Student: The target is an acylphosphatase, with this sequence: MTYKFLVSGKVQGVWYRRFVSENAKKRGFKGYVKNLPDGKVEAVTNIENENRLKEFIEILKEGSPYSFVENIEYEQIPDIKFNDFEIRY
The starting binder is a nanobody, numbered sequentially rather than by an antibody scheme: EVQLQASGGGLVQPGGSLRLSCAASGITDRISFESWYRQAPGKQREVVATISSSGLTFYQDSVEGRFTISRDMAKNTVYLQMNSLKPEDTAVYFCNAIIKGVYRNEYWGQGTQVTVSS

Modelled complex:
Amino acid sequence: MTYKFLVSGKVQGVWYRRFVSENAKKRGFKGYVKNLPDGKVEAVTNIENENRLKEFIEILKEGSPYSFVENIEYEQIPDIKFNDFEIRY
Amino acid sequence: EVQLQASGGGLVQPGGSLRLSCAASGITDRISFESWYRQAPGKQREVVATISSSGLTFYQDSVEGRFTISRDMAKNTVYLQMNSLKPEDTAVYFCNAIIKGVYRNEYWGQGTQVTVSS
């Protein structure tokens, strides 16, 4: 299963993608994080079950030291296979 | 609700080592991030190293490979092991803690001076 996340708040210019990407890699997630032009962050990752979904949401909420997450919207999307977790531009 | 006590600074020769300690007390199980910052004379305070609650570590490029941040959970203490010290590392070092989801979410310790001089 593949999920797409849209994260709003103070999530750009605060090393958010760097901290999320490293945390996701450490926990074995495959996918990406990307800054959007409107100030949100998009994340897409493979999710195997509800426990993994919850774990990824926790990574997004923790973020980085100075990030502040206001809202996370997410939905299941058509499957995309990822081999690693990366920052996209 | 969190108090931080930094220690371990001093005068050291180039190439030497120091270990800084940041002892935390209060509501320490809620801490999401702990960091070391430094401020050199005439410069802005800058992050040196960060450790997350899960043990993930991050370093400023200029110190990566020379400095190591670590945590002793039993003592509620975060350490900064500084090896191969350079004159450019001379600064006041501060420890910092971030708790997410509360009104006052950032706490600072008092500074400890590190001087690297021949």
Where do they meet?

Tutor: At target helix residues Arg18, Phe19, Glu22, Asn23, Lys26 and Glu62, and loop residues Trp15 and Gly63 to Ser67. All structures and binding effects here come from prediction, not experiment. Each design is compared with the template, the best binder so far.

Student: Suppose we introduce p.Ser53Glu in the binder's CDR2. What happens to binding?

Tutor: Predicted binding stays put. Ser53 hydrogen-bonds to target Glu62, whereas the glutamate only grazes it. Binder Ser52 and Ser54 bond to Glu62 instead, which may compensate. The template stands.

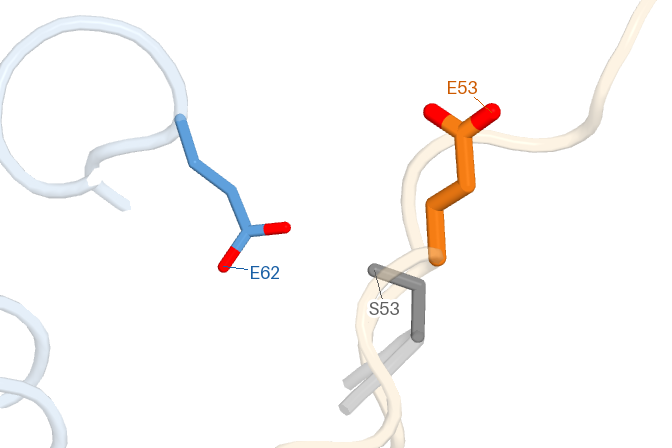
Binder edit p.Ser53Glu beside target Glu62, with the old side chain gray, the new one orange and the target blue. Each close-up shows one of several predicted models, with close polar atoms joined by dashes; the text goes by what most predictions agree on, which may be fewer bonds.

Student: Would p.Lys100Arg with p.Glu106Leu, both in CDR3, strengthen the grip?

Tutor: No, the predicted grip is far weaker. In the template, Lys100 hydrogen-bonds along the target's Ser64 to Ser67 loop, and Glu106 bonds to target Tyr66. Arginine has a broader tip and leucine's side chain cannot hydrogen-bond, but with no reliable placement for this design, neither can be singled out.

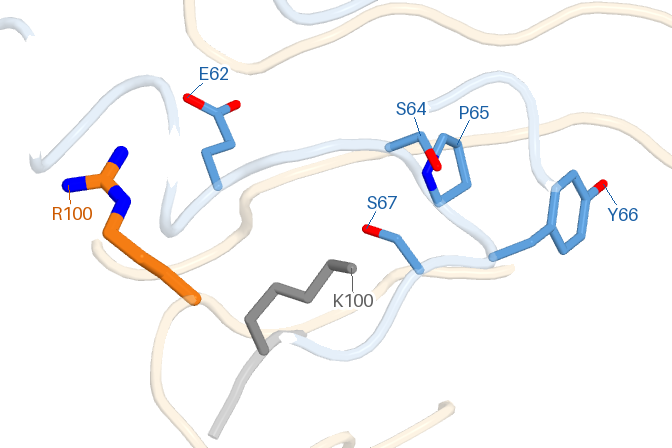
Edit p.Lys100Arg by target Glu62 and Ser64 to Ser67.

Student: Does p.Phe58Asn in CDR2 strengthen or weaken the complex?

Tutor: It weakens the modelled complex. Phe58 lies against target Arg18, Phe19 and Glu22, while asparagine reaches only Phe19. A small polar group probably covers this patch too poorly.

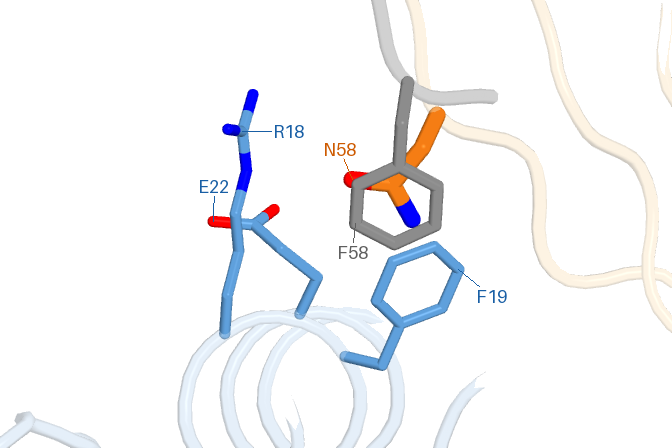
Edit p.Phe58Asn with target Arg18, Phe19 and Glu22.

Student: What happens with p.Ser52Asp and p.Leu56Val in CDR2?

Tutor: Predicted binding increases, and this becomes the template. Ser52 only brushes target Glu62; Asp52 hydrogen-bonds to target Asn23, as binder Ser54 now does too. Valine keeps leucine's contacts with target Glu22 and Asn23 but gives up Lys26. The new bonds may outweigh having Asp52 near Glu62's like charge, though neither edit appears alone.

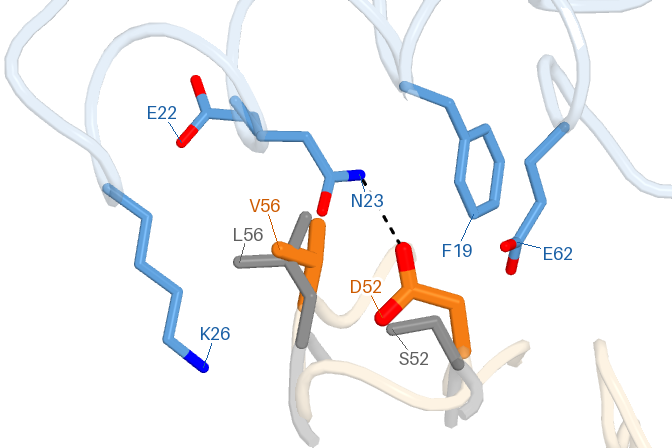
Edits p.Ser52Asp and p.Leu56Val among target Phe19, Glu22, Asn23, Lys26 and Glu62.

Student: Would p.Val56Tyr tighten the hold?

Tutor: No, the predicted hold is much weaker, and the binder cannot be placed with confidence. Valine sits against target Glu22 and Asn23, where the earlier leucine also fits, so a large, rigid ring may be too much.

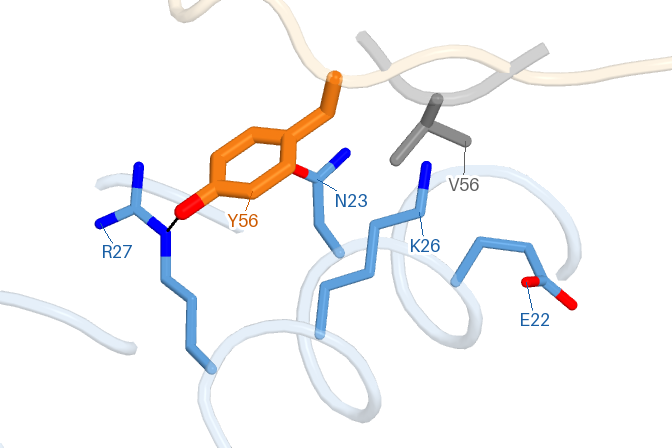
Edit p.Val56Tyr near target Glu22, Asn23, Lys26 and Arg27.

Student: Does p.Phe33Val in CDR1, together with p.Asp52Asn, strengthen or weaken the complex?

Tutor: It weakens it greatly in the prediction, leaving no dependable pose. Phe33 spans target Phe19, Glu62, Ser64 and Pro65, a gap valine is probably too short to fill. Asparagine also removes the charge from Asn23's binder partner, so the cause stays open.

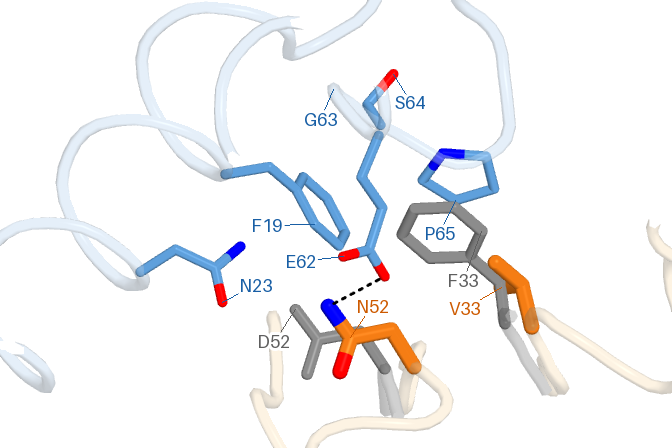
Edits p.Phe33Val and p.Asp52Asn with target Phe19, Asn23 and Glu62 to Pro65.

Student: And if we introduce p.Phe33Met by itself?

Tutor: Predicted binding drops sharply, again without a trustworthy pose. Methionine is hydrophobic but flexible, so the space between target Phe19 and Pro65 seems to need phenylalanine's flat shape as well as its greasiness.

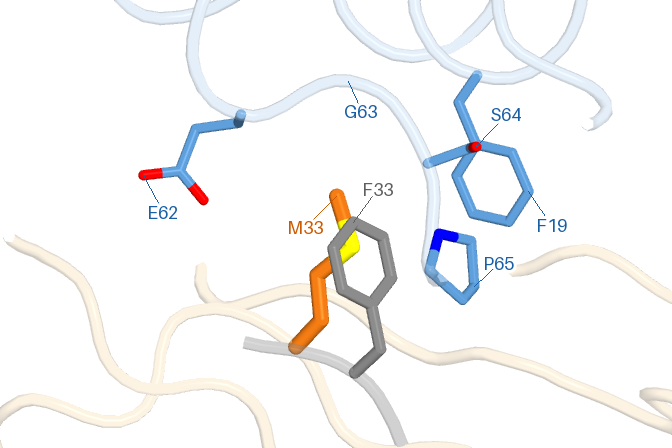
Edit p.Phe33Met by target Phe19 and Glu62 to Pro65.

Student: Would p.Tyr59Glu in CDR2 with p.Ile98Trp in CDR3 strengthen the grip?

Tutor: No, the expected grip is far weaker, and the placement is uncertain. In the template, Tyr59 hardly reaches target Arg18, while Ile98 rests on target Pro65 and Tyr66. Tryptophan could crowd that loop, but the glutamate may also contribute.

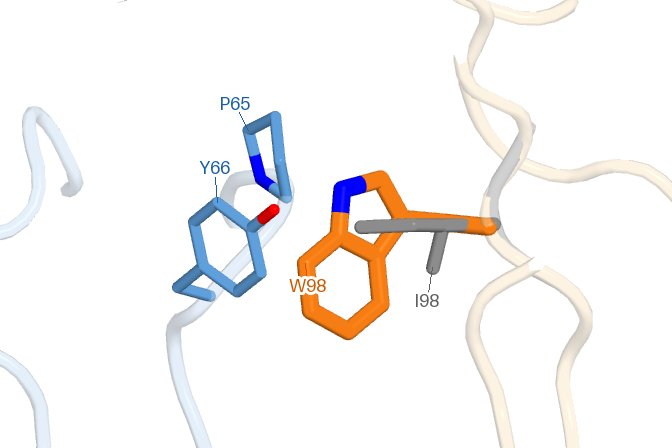
Edit p.Ile98Trp, laid onto the template's pose, with target Pro65 and Tyr66.

Student: Does p.Phe33Trp with p.Asp52Gly help or hurt the complex?

Tutor: It hurts the predicted complex. Tryptophan keeps phenylalanine's partners, but glycine cannot make aspartate's bond to target Asn23. Binder Ser54 also trades its bonds to target Asn23 and Lys26 for Glu62. That shift could explain the loss, although either edit might cause it.

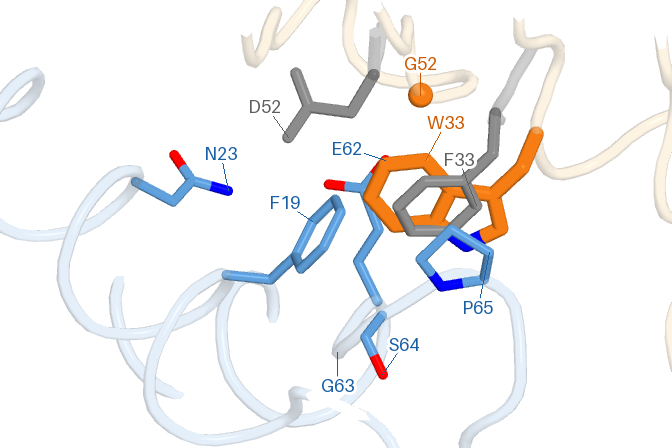
Edits p.Phe33Trp and p.Asp52Gly with target Phe19, Asn23 and Glu62 to Pro65.

Student: What happens to binding with p.Phe33His and p.Lys100Met?

Tutor: It falls steeply in the prediction. Histidine stays against target Phe19, Ser64 and Pro65 and bonds to Gly63's backbone, but leaves Glu62. Methionine makes none of lysine's loop hydrogen bonds, and binder Tyr37 and Ile98 lose target Tyr66. The loop seems poorly held, though the edits' effects cannot be separated.

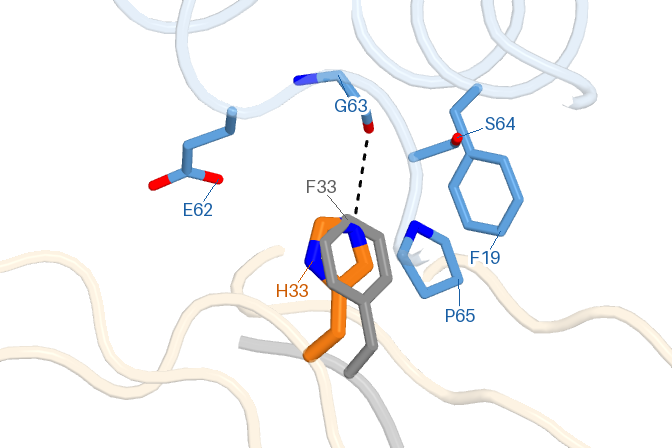
Edit p.Phe33His with target Phe19 and Glu62 to Pro65.

Student: Would p.Asp29Tyr in CDR1 strengthen the grip?

Tutor: Yes, it strengthens predicted binding, and it joins the template. Neither residue touches the target steadily. However, binder Arg30 gains a salt bridge to target Glu62 and Ser32 a hydrogen bond, while Ser53 lets go of Glu62 and Asp52 no longer sits close to it. Perhaps removing the negative charge frees Arg30 or reshapes CDR1.

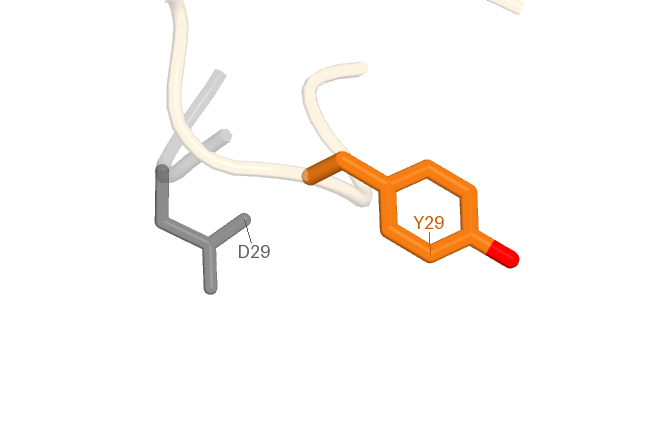
Edit p.Asp29Tyr, with the old binder laid onto the new pose and no target residue near enough to draw.

Student: Does p.Phe58Tyr strengthen or weaken the complex?

Tutor: It weakens the computed complex. Tyrosine bonds to target Phe19's backbone and touches Glu22, but gives up phenylalanine's packing against Arg18. Binder Ser54 loses target Asn23 and Lys26, and Ser32 loses Glu62. Accommodating the hydroxyl may cost more than it brings.

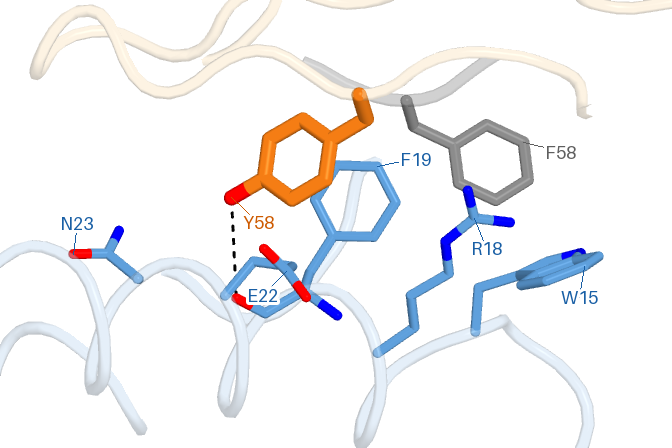
Edit p.Phe58Tyr among target Trp15, Arg18, Phe19, Glu22 and Asn23.

Student: Suppose we introduce p.Asp52Tyr. What happens?

Tutor: Predicted binding decreases. The ring meets target Phe19 and Asn23 and bonds to Phe19's backbone, but aspartate's bond to Asn23 goes. Binder Arg30 and Ser32 release Glu62, and Tyr37 releases Tyr66. Despite a new salt bridge from binder Asp61 to target Arg18, the bulk seems to unsettle the interface.

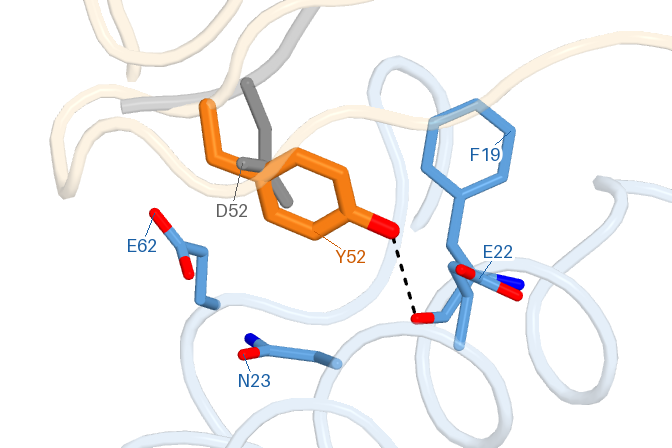
Edit p.Asp52Tyr with target Phe19, Glu22, Asn23 and Glu62.

Student: Would p.Lys100Tyr improve the hold?

Tutor: No, the modelled hold is much weaker. Lysine bonds to the backbone of target Ser64, Pro65 and Ser67 and to Ser67's side chain; tyrosine finds no lasting contact. Binder Ile98 and Glu106 also stop packing against Tyr66. With the arginine and methionine designs, this suggests the loop suits a slender chain tipped with an amine.

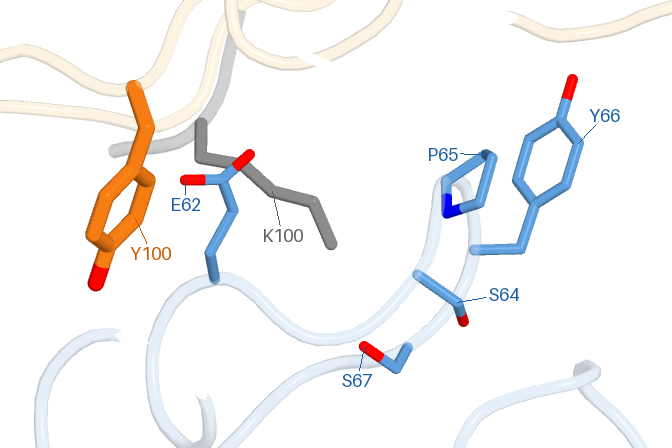
Edit p.Lys100Tyr by target Glu62 and Ser64 to Ser67.

Student: Does p.Phe33Ile strengthen or weaken the complex?

Tutor: It weakens it severely in the prediction, and no convincing pose emerges. A branched chain probably cannot reproduce the ring's broad contact with target Phe19 and Pro65, in line with the methionine result.

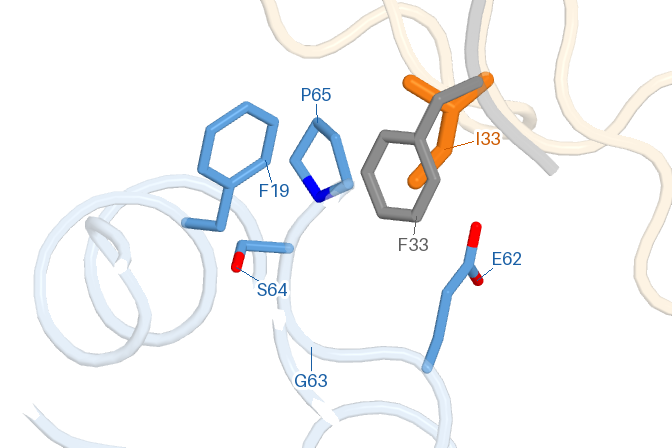
Edit p.Phe33Ile with target Phe19 and Glu62 to Pro65.

Student: What does p.Phe58Ile do to binding?

Tutor: Predicted binding increases, making this the template. Isoleucine keeps phenylalanine's contacts with target Arg18 and Phe19 and adds Trp15. Binder Val56 now reaches Phe19, and Tyr59's backbone bonds to Arg18. A compact hydrophobic group may let CDR2 settle closer, with coverage that asparagine lacks.

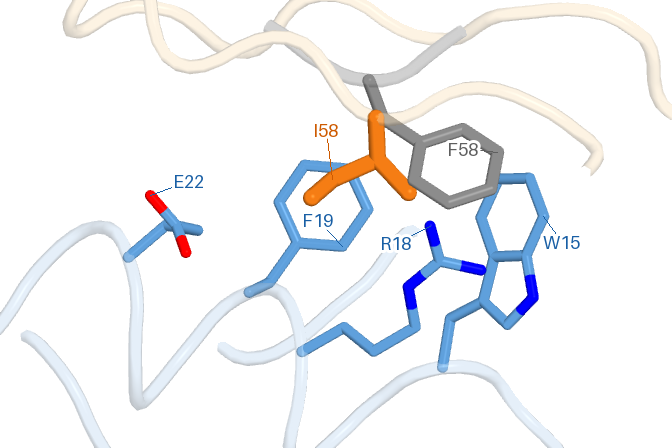
Edit p.Phe58Ile with target Trp15, Arg18, Phe19 and Glu22.

Student: Would p.Val56Tyr with p.Ile58Met strengthen the grip?

Tutor: No, the predicted grip is far weaker. Methionine keeps isoleucine's partners, but tyrosine loses valine's contact with target Asn23, and binder Tyr59 loses its bond to Arg18. Tyr56 is the likelier cause, given its earlier result alone, though methionine is not cleared.

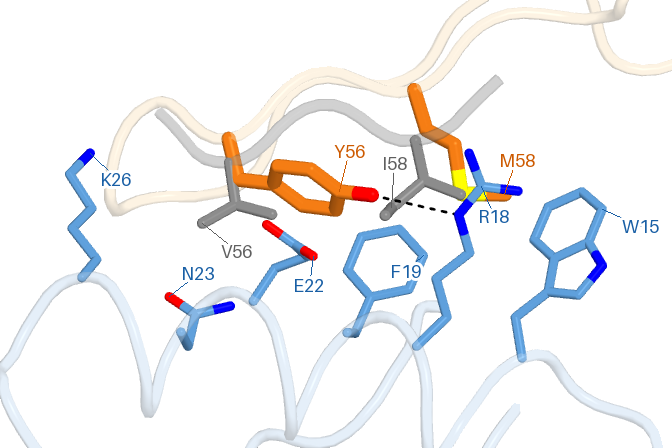
Edits p.Val56Tyr and p.Ile58Met along target Trp15, Arg18, Phe19, Glu22, Asn23 and Lys26.

Student: Does p.Asp52Leu strengthen or weaken the complex?

Tutor: It greatly weakens the modelled complex. Leucine touches target Phe19 and Asn23, as aspartate does, but cannot hydrogen-bond to Asn23. Binder Ser32 loses Glu62, and Val56 slips from Phe19 toward Lys26. As with tyrosine, packing apparently cannot replace the polar bond.

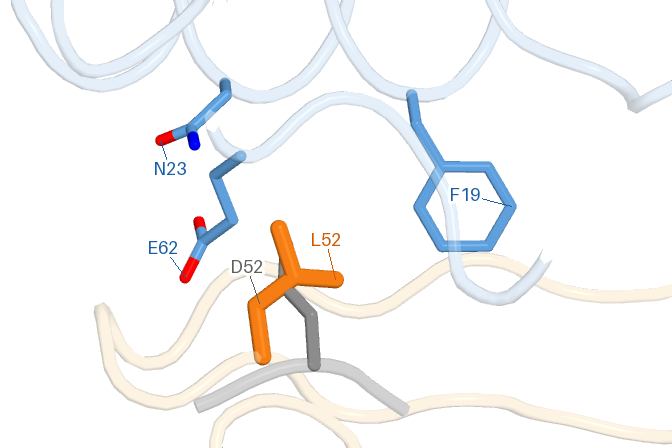
Edit p.Asp52Leu with target Phe19, Asn23 and Glu62.

Student: Which design comes out best overall?

Tutor: The one carrying p.Asp29Tyr, p.Ser52Asp, p.Leu56Val and p.Phe58Ile. It has a confidently modelled interface and is predicted to bind far better than the start. Its sequence is: EVQLQASGGGLVQPGGSLRLSCAASGITYRISFESWYRQAPGKQREVVATIDSSGVTIYQDSVEGRFTISRDMAKNTVYLQMNSLKPEDTAVYFCNAIIKGVYRNEYWGQGTQVTVSS

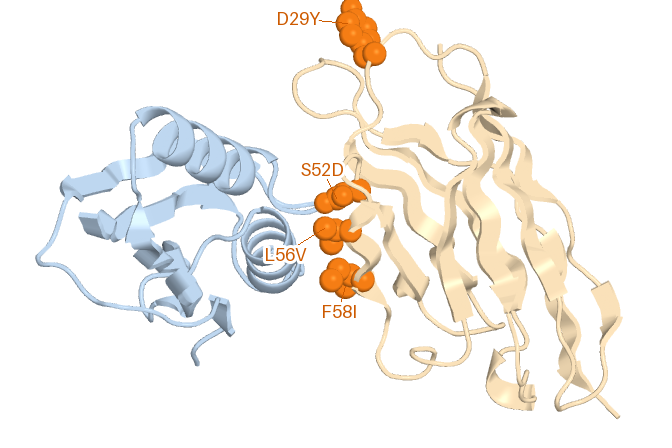
The final complex, with the target pale blue, the binder pale orange and the side chains that differ from the start as orange spheres.

Student: So what does this target want from a binder?

Tutor: The predictions favor hydrophobic cover around target Phe19, ringed by hydrogen bonds. On the binder, that means phenylalanine at 33, between target Phe19 and Pro65, and compact nonpolar side chains at 56 and 58, with isoleucine at 58 reaching Trp15.

They also favor binder Asp52 and Ser54 facing target Asn23, and Arg30 and Ser32 facing Glu62, apparently helped indirectly by Tyr29. Binder Lys100 anchors the target's Ser64 to Ser67 loop, while Ile98 rests on Pro65, and Tyr37 and Glu106 bond to Tyr66.

They argue against replacing Phe33 or Lys100, against tyrosine at 56, against tyrosine or asparagine at 58, and against large or greasy side chains at 52.